Side-chain substitutions at a nanobody interface

The starting design is a 124-residue nanobody that sits across several strands and adjoining loops of its target, an FeS cluster biogenesis domain-containing protein. All structures, and all verdicts on whether binding rises, falls or holds steady, are computed rather than measured.

Target sequence: MTAQVFAPTIAVTMTPSAIKHVRKQLDKKPEALGIRLAIKKSGCSGFKYETQWVEESGSDDRIFHIDGVDLFVKDEHMSLVNGIEIDFVTEGVNSTFEFRNPNATAECGCGESFTVV

Starting nanobody: EVQVVESGGGLVQPGGSLRLSCAASGFTSNVIILYVAWYRQAPGNQHERVAIIKSSGSTYYRDSVKGRFTISRDNAKNTGYLQMNSLKSEDTAVYYCATSLIDLSGNYYSRLYWGQGTQVTVSS

In silico complex, binder last:
Amino acid sequence: MTAQVFAPTIAVTMTPSAIKHVRKQLDKKPEALGIRLAIKKSGCSGFKYETQWVEESGSDDRIFHIDGVDLFVKDEHMSLVNGIEIDFVTEGVNSTFEFRNPNATAECGCGESFTVV
Amino acid sequence: EVQVVESGGGLVQPGGSLRLSCAASGFTSNVIILYVAWYRQAPGNQHERVAIIKSSGSTYYRDSVKGRFTISRDNAKNTGYLQMNSLKSEDTAVYYCATSLIDLSGNYYSRLYWGQGTQVTVSS
Repeated sequence: MTAQVFAPTIAVTMTPSAIKHVRKQLDKKPEALGIRLAIKKSGCSGFKYETQWVEESGSDDRIFHIDGVDLFVKDEHMSLVNGIEIDFVTEGVNSTFEFRNPNATAECGCGESFTVV
Repeated sequence: EVQVVESGGGLVQPGGSLRLSCAASGFTSNVIILYVAWYRQAPGNQHERVAIIKSSGSTYYRDSVKGRFTISRDNAKNTGYLQMNSLKSEDTAVYYCATSLIDLSGNYYSRLYWGQGTQVTVSS
């Protein structure tokens, strides 16, 4: 039985695979501070996650220090990302970030966007 | 309220040295500085980052200051530093520090805090 049901946490997590990938990329980017989990409007009324390298941070950034990676999230996006797990998945020669948010639902018929409760 | 305050600016002649400090205060518990960045802005110019020390301890310097400036931090004192040697007239600017700190009392995230700036003037 997990102890995390109904925990009142603002938690953003990364898998070991995601952490390893981001650390490797940051080693190649001397000016970067970390990685941003960003939201962009997508589809009808939904949102899409994306990542961005961060060279400068603003006062509206919330910074999560996760196993040597600094993960940046804008304050205004926290309600859309709370509870998310960021994974880095490799299938054959293709690799990409995967975002798993238990609070998110697909909205458009294509499954490209989401909303949260 | 958490605040960051720069100090150590002033008027120096070309070839002189200054040491800027960036002290964090106003917290009620132990904090750790995760990273420190120093920026500068001269009148009529955009601001530019001159140095950063990352949470890992890795440093980066703008080419125009490399070899002359040294960034460091002292987590026991919650203070970042910029040692500026061999100063030139083009180093004249207001210097700002930006620092990220984490509160050890329970928060697992931090924010970026900016100081008010300290004037450095290099003039003969």

Numbering is sequential along each chain and follows no antibody scheme. In the binder's CDR1 loop, Leu34 rests on target His65, and Tyr35 on target Leu33 and Ile63. In CDR2, Ile52, Lys54 and Tyr60 cover the target's Lys29 to Leu33 stretch, while Ser55 hydrogen bonds to target Asp70. In CDR3, Tyr109, Ser110 and Arg111 lie along the target strand around Ile63, and Leu112 meets target Ser57. Each variant is compared with the parent, meaning the best design so far.

What happens with arginine in place of Lys54, alanine in place of Ser55 and proline in place of Arg111?

Result: Predicted affinity decreases, and the parent stays. In the parent, Lys54 hydrogen bonds to the target backbone at Lys29, Pro30 and Ala32, Ser55 bonds to target Asp70, and Arg111 forms a salt bridge with target Asp75. Alanine and proline lack the groups for such bonds, but the variant cannot be placed reliably, and no single substitution can be blamed.

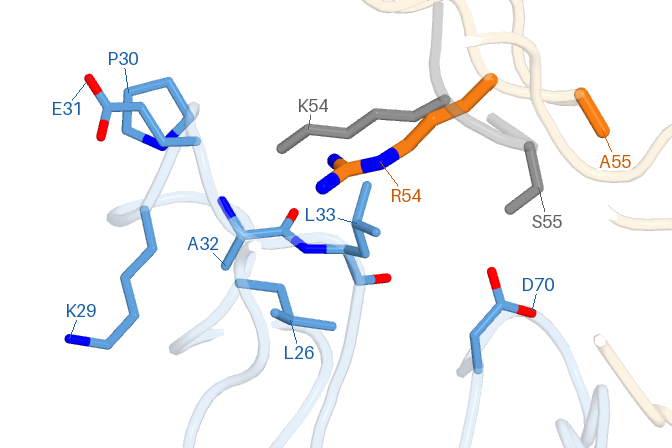
Arginine in place of Lys54 and alanine in place of Ser55, overlaid on the parent's pose near target Pro30, Ala32 and Asp70, with old side chains gray, new ones orange and target residues blue. These views use one predicted model apiece and draw its polar contacts as dashes; the text counts only contacts that most of the models share.

What does proline in place of Arg111 do alone?

Result: The predicted effect is negative, so the parent is kept. The model leaves the binding position uncertain. Proline cannot pair with target Asp75, and its rigid ring may also distort the backbone next door, where binder Ser110 bonds to target Ile63.

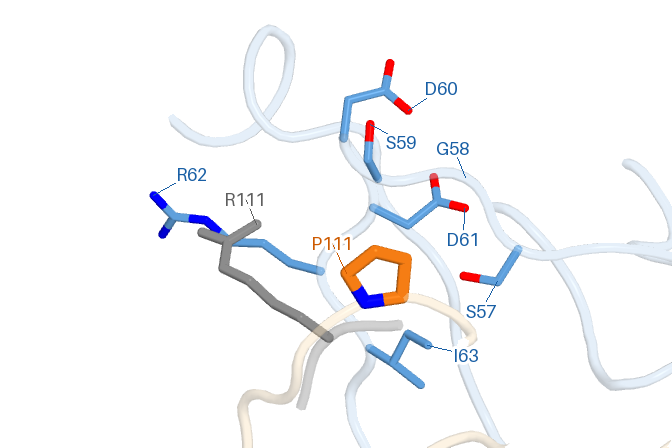
Proline in place of Arg111, beside the target stretch from Ser57 to Ile63.

How does the design fare with alanine in place of Leu112?

Result: The modelled interface improves greatly, and this variant becomes the parent. Leucine lay against target Ser57, whereas alanine only grazes target Ser57, Gly58 and Ile63. Hydrogen bonds appear from binder Tyr35 to target Ser57, from framework Tyr39 to the backbone of target Glu55, and from framework His47 to target Glu56. Binder Arg49 loses its bonds to the target backbone at Glu31 and Glu55, as does binder Lys54 at target Pro30. The smaller side chain plausibly lets the nanobody settle closer to the target loop around Ser57.

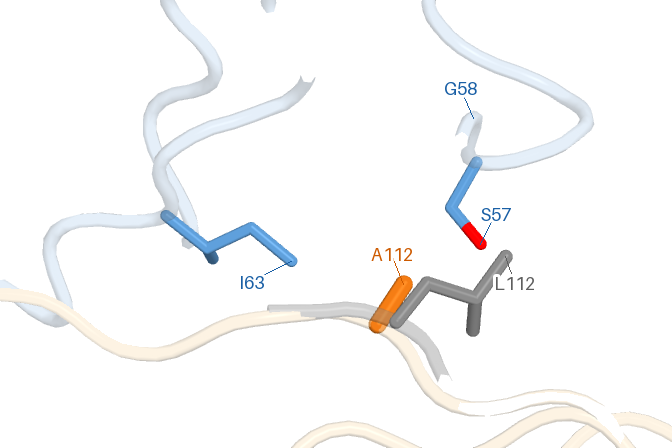
Alanine in place of Leu112, with target Ser57, Gly58 and Ile63.

What follows from leucine in place of Tyr108 and glutamate in place of Tyr109, both in CDR3?

Result: There is a predicted gain, and both are carried forward. Tyr108 leaned on target Ala11 and Phe64, while Leu108 makes a main-chain hydrogen bond with target His65. Glu109 keeps tyrosine's contact with target Phe64 and turns the packing against target Arg62 into a salt bridge. Elsewhere, binder Lys54 shifts from target Pro30 to Leu33, and target Asp70 trades its bond with binder Ser55 for contact with binder Leu34. Either backbone pairing or charge pairing could account for the gain.

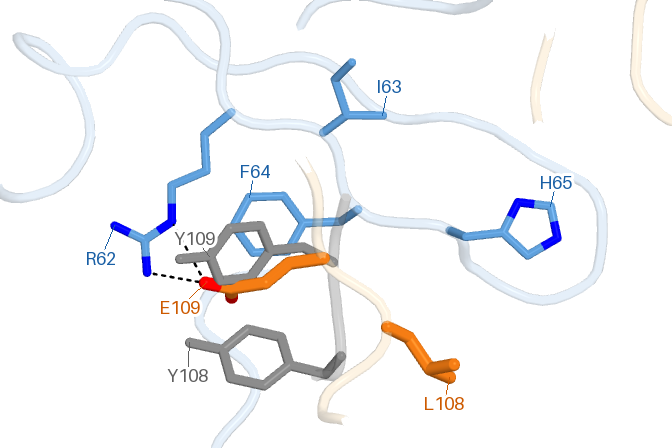
Leucine in place of Tyr108 and glutamate in place of Tyr109 along target Arg62 to His65, with the old binder overlaid on the new pose.

What about tyrosine in place of Leu34, tryptophan in place of Tyr60 and tyrosine in place of Ala112?

Result: This is a far poorer predicted binder, and the parent stands. No dependable complex emerges. The substitutions add bulk where the parent meets target His65 and Asp70, Pro30 and Glu31, and the Ser57 loop, respectively. Crowding at binder position 112 would fit alanine's advantage over leucine, though the other changes may contribute.

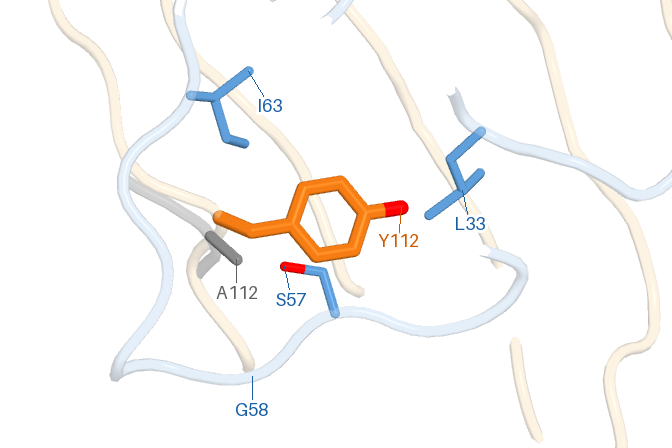
Tyrosine in place of Ala112, with target Leu33, Ser57, Gly58 and Ile63.

What is the effect of phenylalanine in place of Leu34, tyrosine in place of Lys54 and tyrosine in place of Leu108?

Result: Predicted affinity decreases sharply, and none is kept. The parent's Lys54 donates hydrogen bonds to the target backbone at Lys29 and Ala32, a role a stiff ring may fill poorly. Both leucines contact target His65. Without a trustworthy model of this variant, the cause stays open.

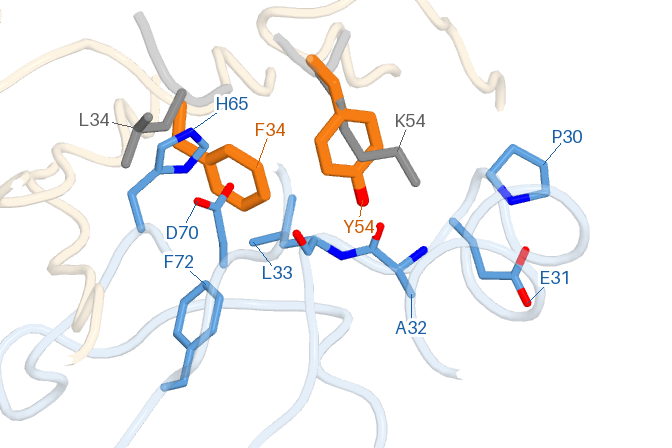
Tyrosine in place of Lys54 and phenylalanine in place of Leu34, overlaid on the parent's pose near target Ala32, Leu33, His65 and Asp70.

How do threonine in place of Ile52 and arginine in place of Tyr60 compare with the parent?

Result: The modelled interface deteriorates severely, so the parent remains. Ile52 pressed against target Glu31 and Leu33, but threonine hardly reaches that leucine. Arg60 keeps the contact with target Pro30 and forms a salt bridge with target Glu31. Binder Arg49 and Ser55 regain hydrogen bonds, while binder Leu34 and Lys54 lose contact with target Asp70 and Leu33, respectively. The added polar bonds apparently cannot make up for thinner packing around target Leu33.

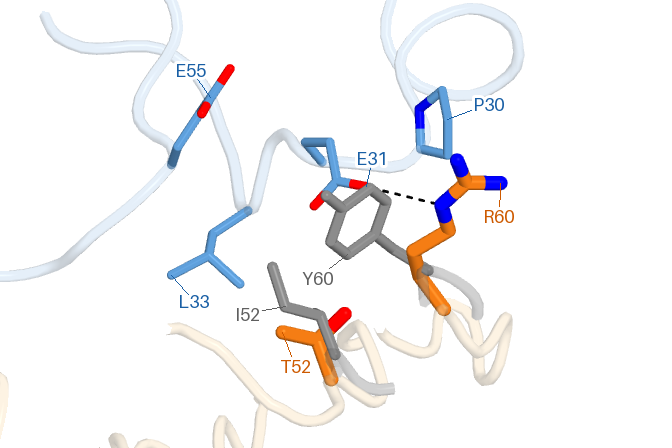
Arginine in place of Tyr60 and threonine in place of Ile52, with target Pro30, Glu31 and Leu33.

What comes of methionine in place of Ile52, aspartate in place of Glu109 and asparagine in place of Arg111?

Result: The predicted loss is large, and the parent is unchanged. Aspartate has less reach toward target Arg62, asparagine has no charge to offer target Asp75, and methionine presents a different shape to target Leu33. These are only possible causes, since the variant's placement is unresolved.

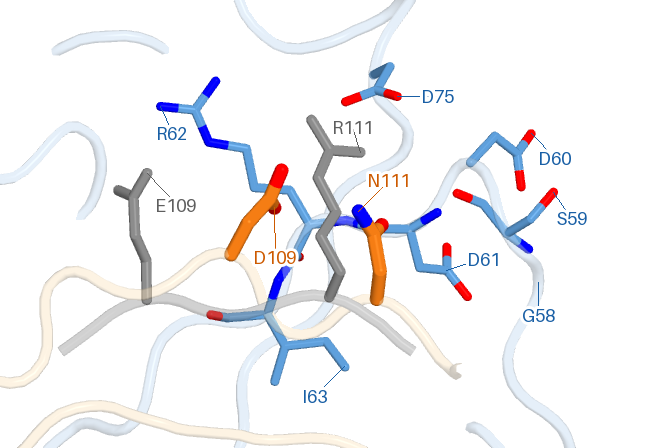
Asparagine in place of Arg111 and aspartate in place of Glu109, overlaid on the parent's pose near target Arg62 and Asp75.

What happens with phenylalanine in place of Leu34 and proline in place of Arg111?

Result: The predicted effect is strongly negative, and neither is retained. The model finds no convincing way to seat this variant. Proline, already unfavorable alone in the starting design, again removes the partner of target Asp75. Whether a ring near target His65 adds harm cannot be separated out.

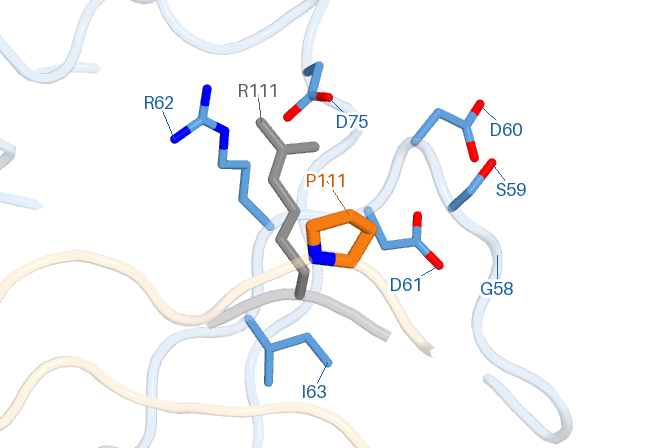
Proline in place of Arg111, with target Asp61, Arg62 and Asp75.

What do asparagine in place of Tyr60 and phenylalanine in place of Ser100 do?

Result: They make a much poorer predicted binder, and the parent stays. Asparagine removes the ring that covered target Pro30 and Glu31, while phenylalanine adds bulk in CDR3 where serine just brushed target Ile63. Either could be responsible, and the new contacts are too uncertain to tell.

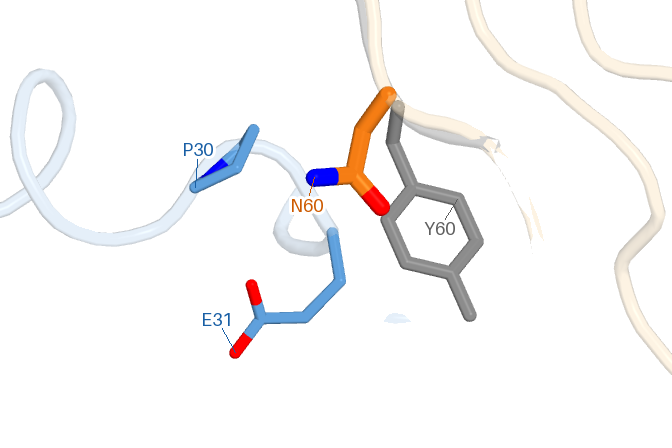
Asparagine in place of Tyr60, overlaid on the parent's pose beside target Pro30 and Glu31.

How does tyrosine in place of Glu109 fare?

Result: The modelled interface deteriorates, so the parent keeps glutamate. Tyrosine lies against target Ile10, Arg62 and Phe64 but cannot form the salt bridge with that arginine, a likely reason for the loss. Binder Lys54 also moves from target Leu33 back to Pro30, and target Asp70 swaps binder Leu34 for Ser55.

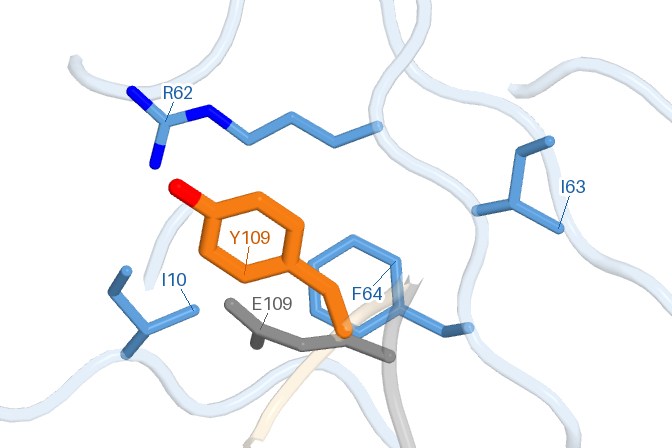
Tyrosine in place of Glu109, with target Ile10, Arg62 and Phe64.

And phenylalanine in place of Glu109?

Result: Predicted affinity decreases, leaving the parent as it was. The ring contacts target Arg62 and Phe64 without the salt bridge, and binder Lys54 again leaves target Leu33 for Pro30. In this parent, charge seems to serve position 109 better than aromatic packing.

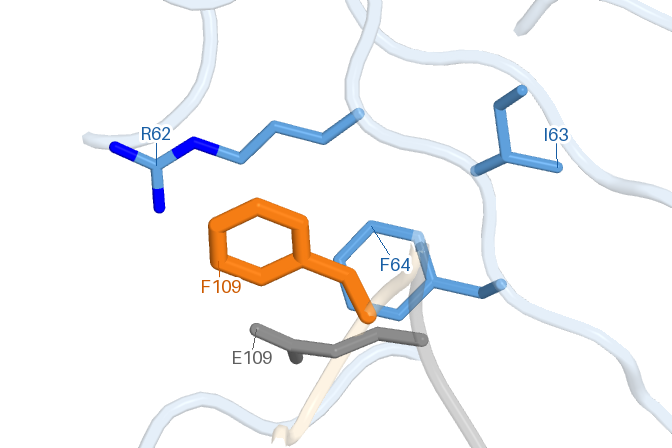
Phenylalanine in place of Glu109, with target Arg62, Ile63 and Phe64.

What follows from phenylalanine in place of Tyr35, phenylalanine in place of Ser55 and tyrosine in place of Glu109?

Result: Predicted affinity increases, and all three pass into the new parent. Phe35 gives up the hydrogen bond to target Ser57 but nestles against target Ile63 and Phe72 as well as Leu33, a nonpolar patch suited to a ring with no hydroxyl. Phe55 rests on target His65, which serine scarcely reached. Tyr109 contacts target Arg62 and Phe64 without the salt bridge. Since that substitution was unfavorable alone, the gain probably comes from one or both phenylalanines.

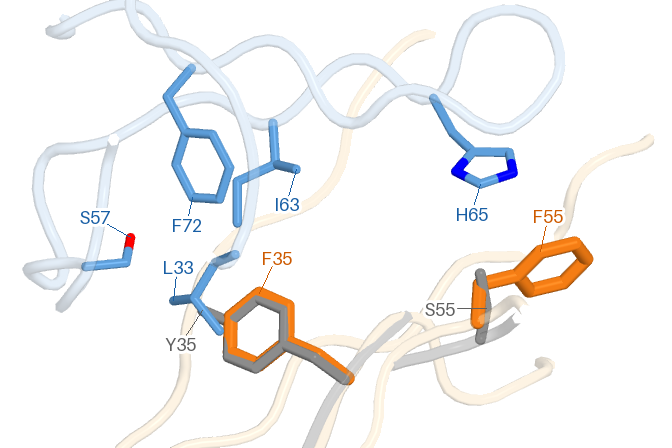
Phenylalanines in place of Tyr35 and Ser55, with target Leu33, Ile63, His65 and Phe72.

What is the effect of valine in place of Ser110?

Result: It brings a predicted loss, and serine stays. The main-chain hydrogen bond with target Ile63 persists, so the contact at this position does not explain the outcome. Farther away, binder Lys54 exchanges target Leu33 for Pro30 and gains a bond to the backbone of target Leu26.

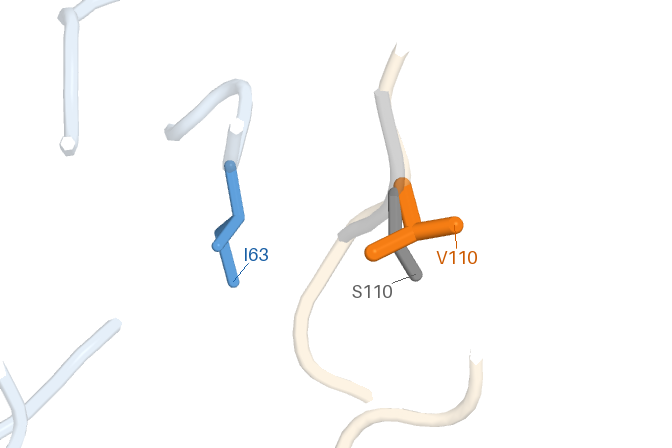
Valine in place of Ser110, beside target Ile63.

What about threonine in place of Ser110?

Result: Predicted affinity is essentially unchanged, and the parent is kept. The main-chain bond with target Ile63 again holds. Threonine is branched like valine but has a hydroxyl like serine, which suggests that polarity matters more here than a little extra bulk.

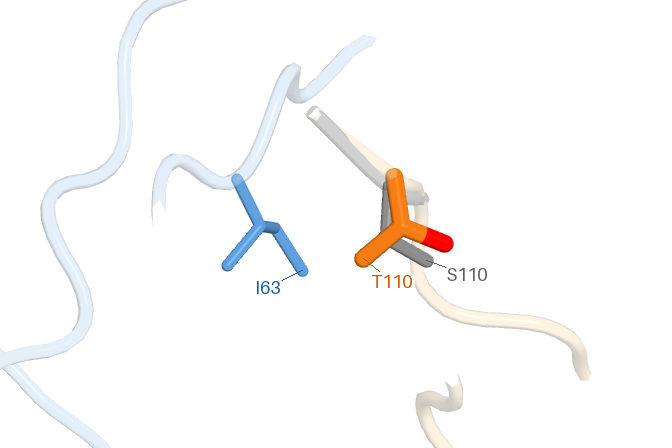
Threonine in place of Ser110, beside target Ile63.

The best design overall has phenylalanine in place of both Tyr35 and Ser55, leucine in place of Tyr108 and alanine in place of Leu112, with position 109 back at tyrosine. It is a far better predicted binder than the start, and its interface is modelled with confidence.

Final nanobody: EVQVVESGGGLVQPGGSLRLSCAASGFTSNVIILFVAWYRQAPGNQHERVAIIKFSGSTYYRDSVKGRFTISRDNAKNTGYLQMNSLKSEDTAVYYCATSLIDLSGNLYSRAYWGQGTQVTVSS

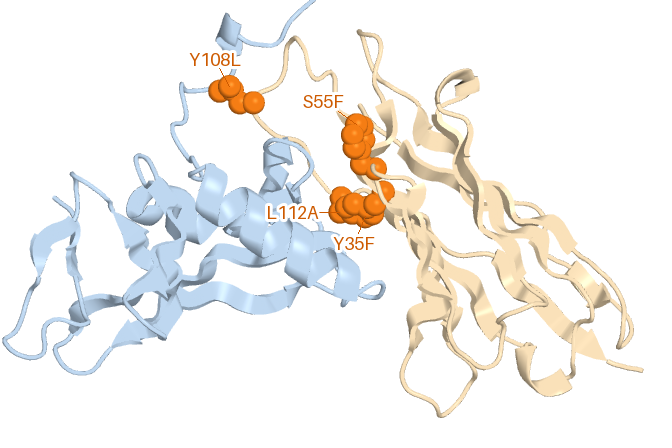
The whole final complex, with the target pale blue, the binder pale orange and side chains that differ from the start as orange spheres.

Against this target, the predictions favor nonpolar cover for the strands: binder Phe35 on target Leu33, Ile63 and Phe72, binder Ile52 on target Leu33, and binder Leu34 and Phe55 on target His65. Along the target's Pro30 to Ala32 loop, they favor keeping the binder's Tyr60 ring and its hydrogen bond donor Lys54. These preferences are inferred from grouped substitutions.

The evidence is more direct in CDR3. The predictions favor a small side chain at 112, which appears to let framework Tyr39 and His47 reach target Glu55 and Glu56. They also favor serine or threonine at 110, whose backbone pairs with target Ile63, and keeping Arg111 opposite target Asp75. At 109, next to Leu108, glutamate facing target Arg62 outranks both rings in single substitutions, although the best design carries tyrosine. The predictions count against proline at 111, valine at 110, bulk at 112 and, less certainly, trading the packing at 52 and 60 for polar contacts.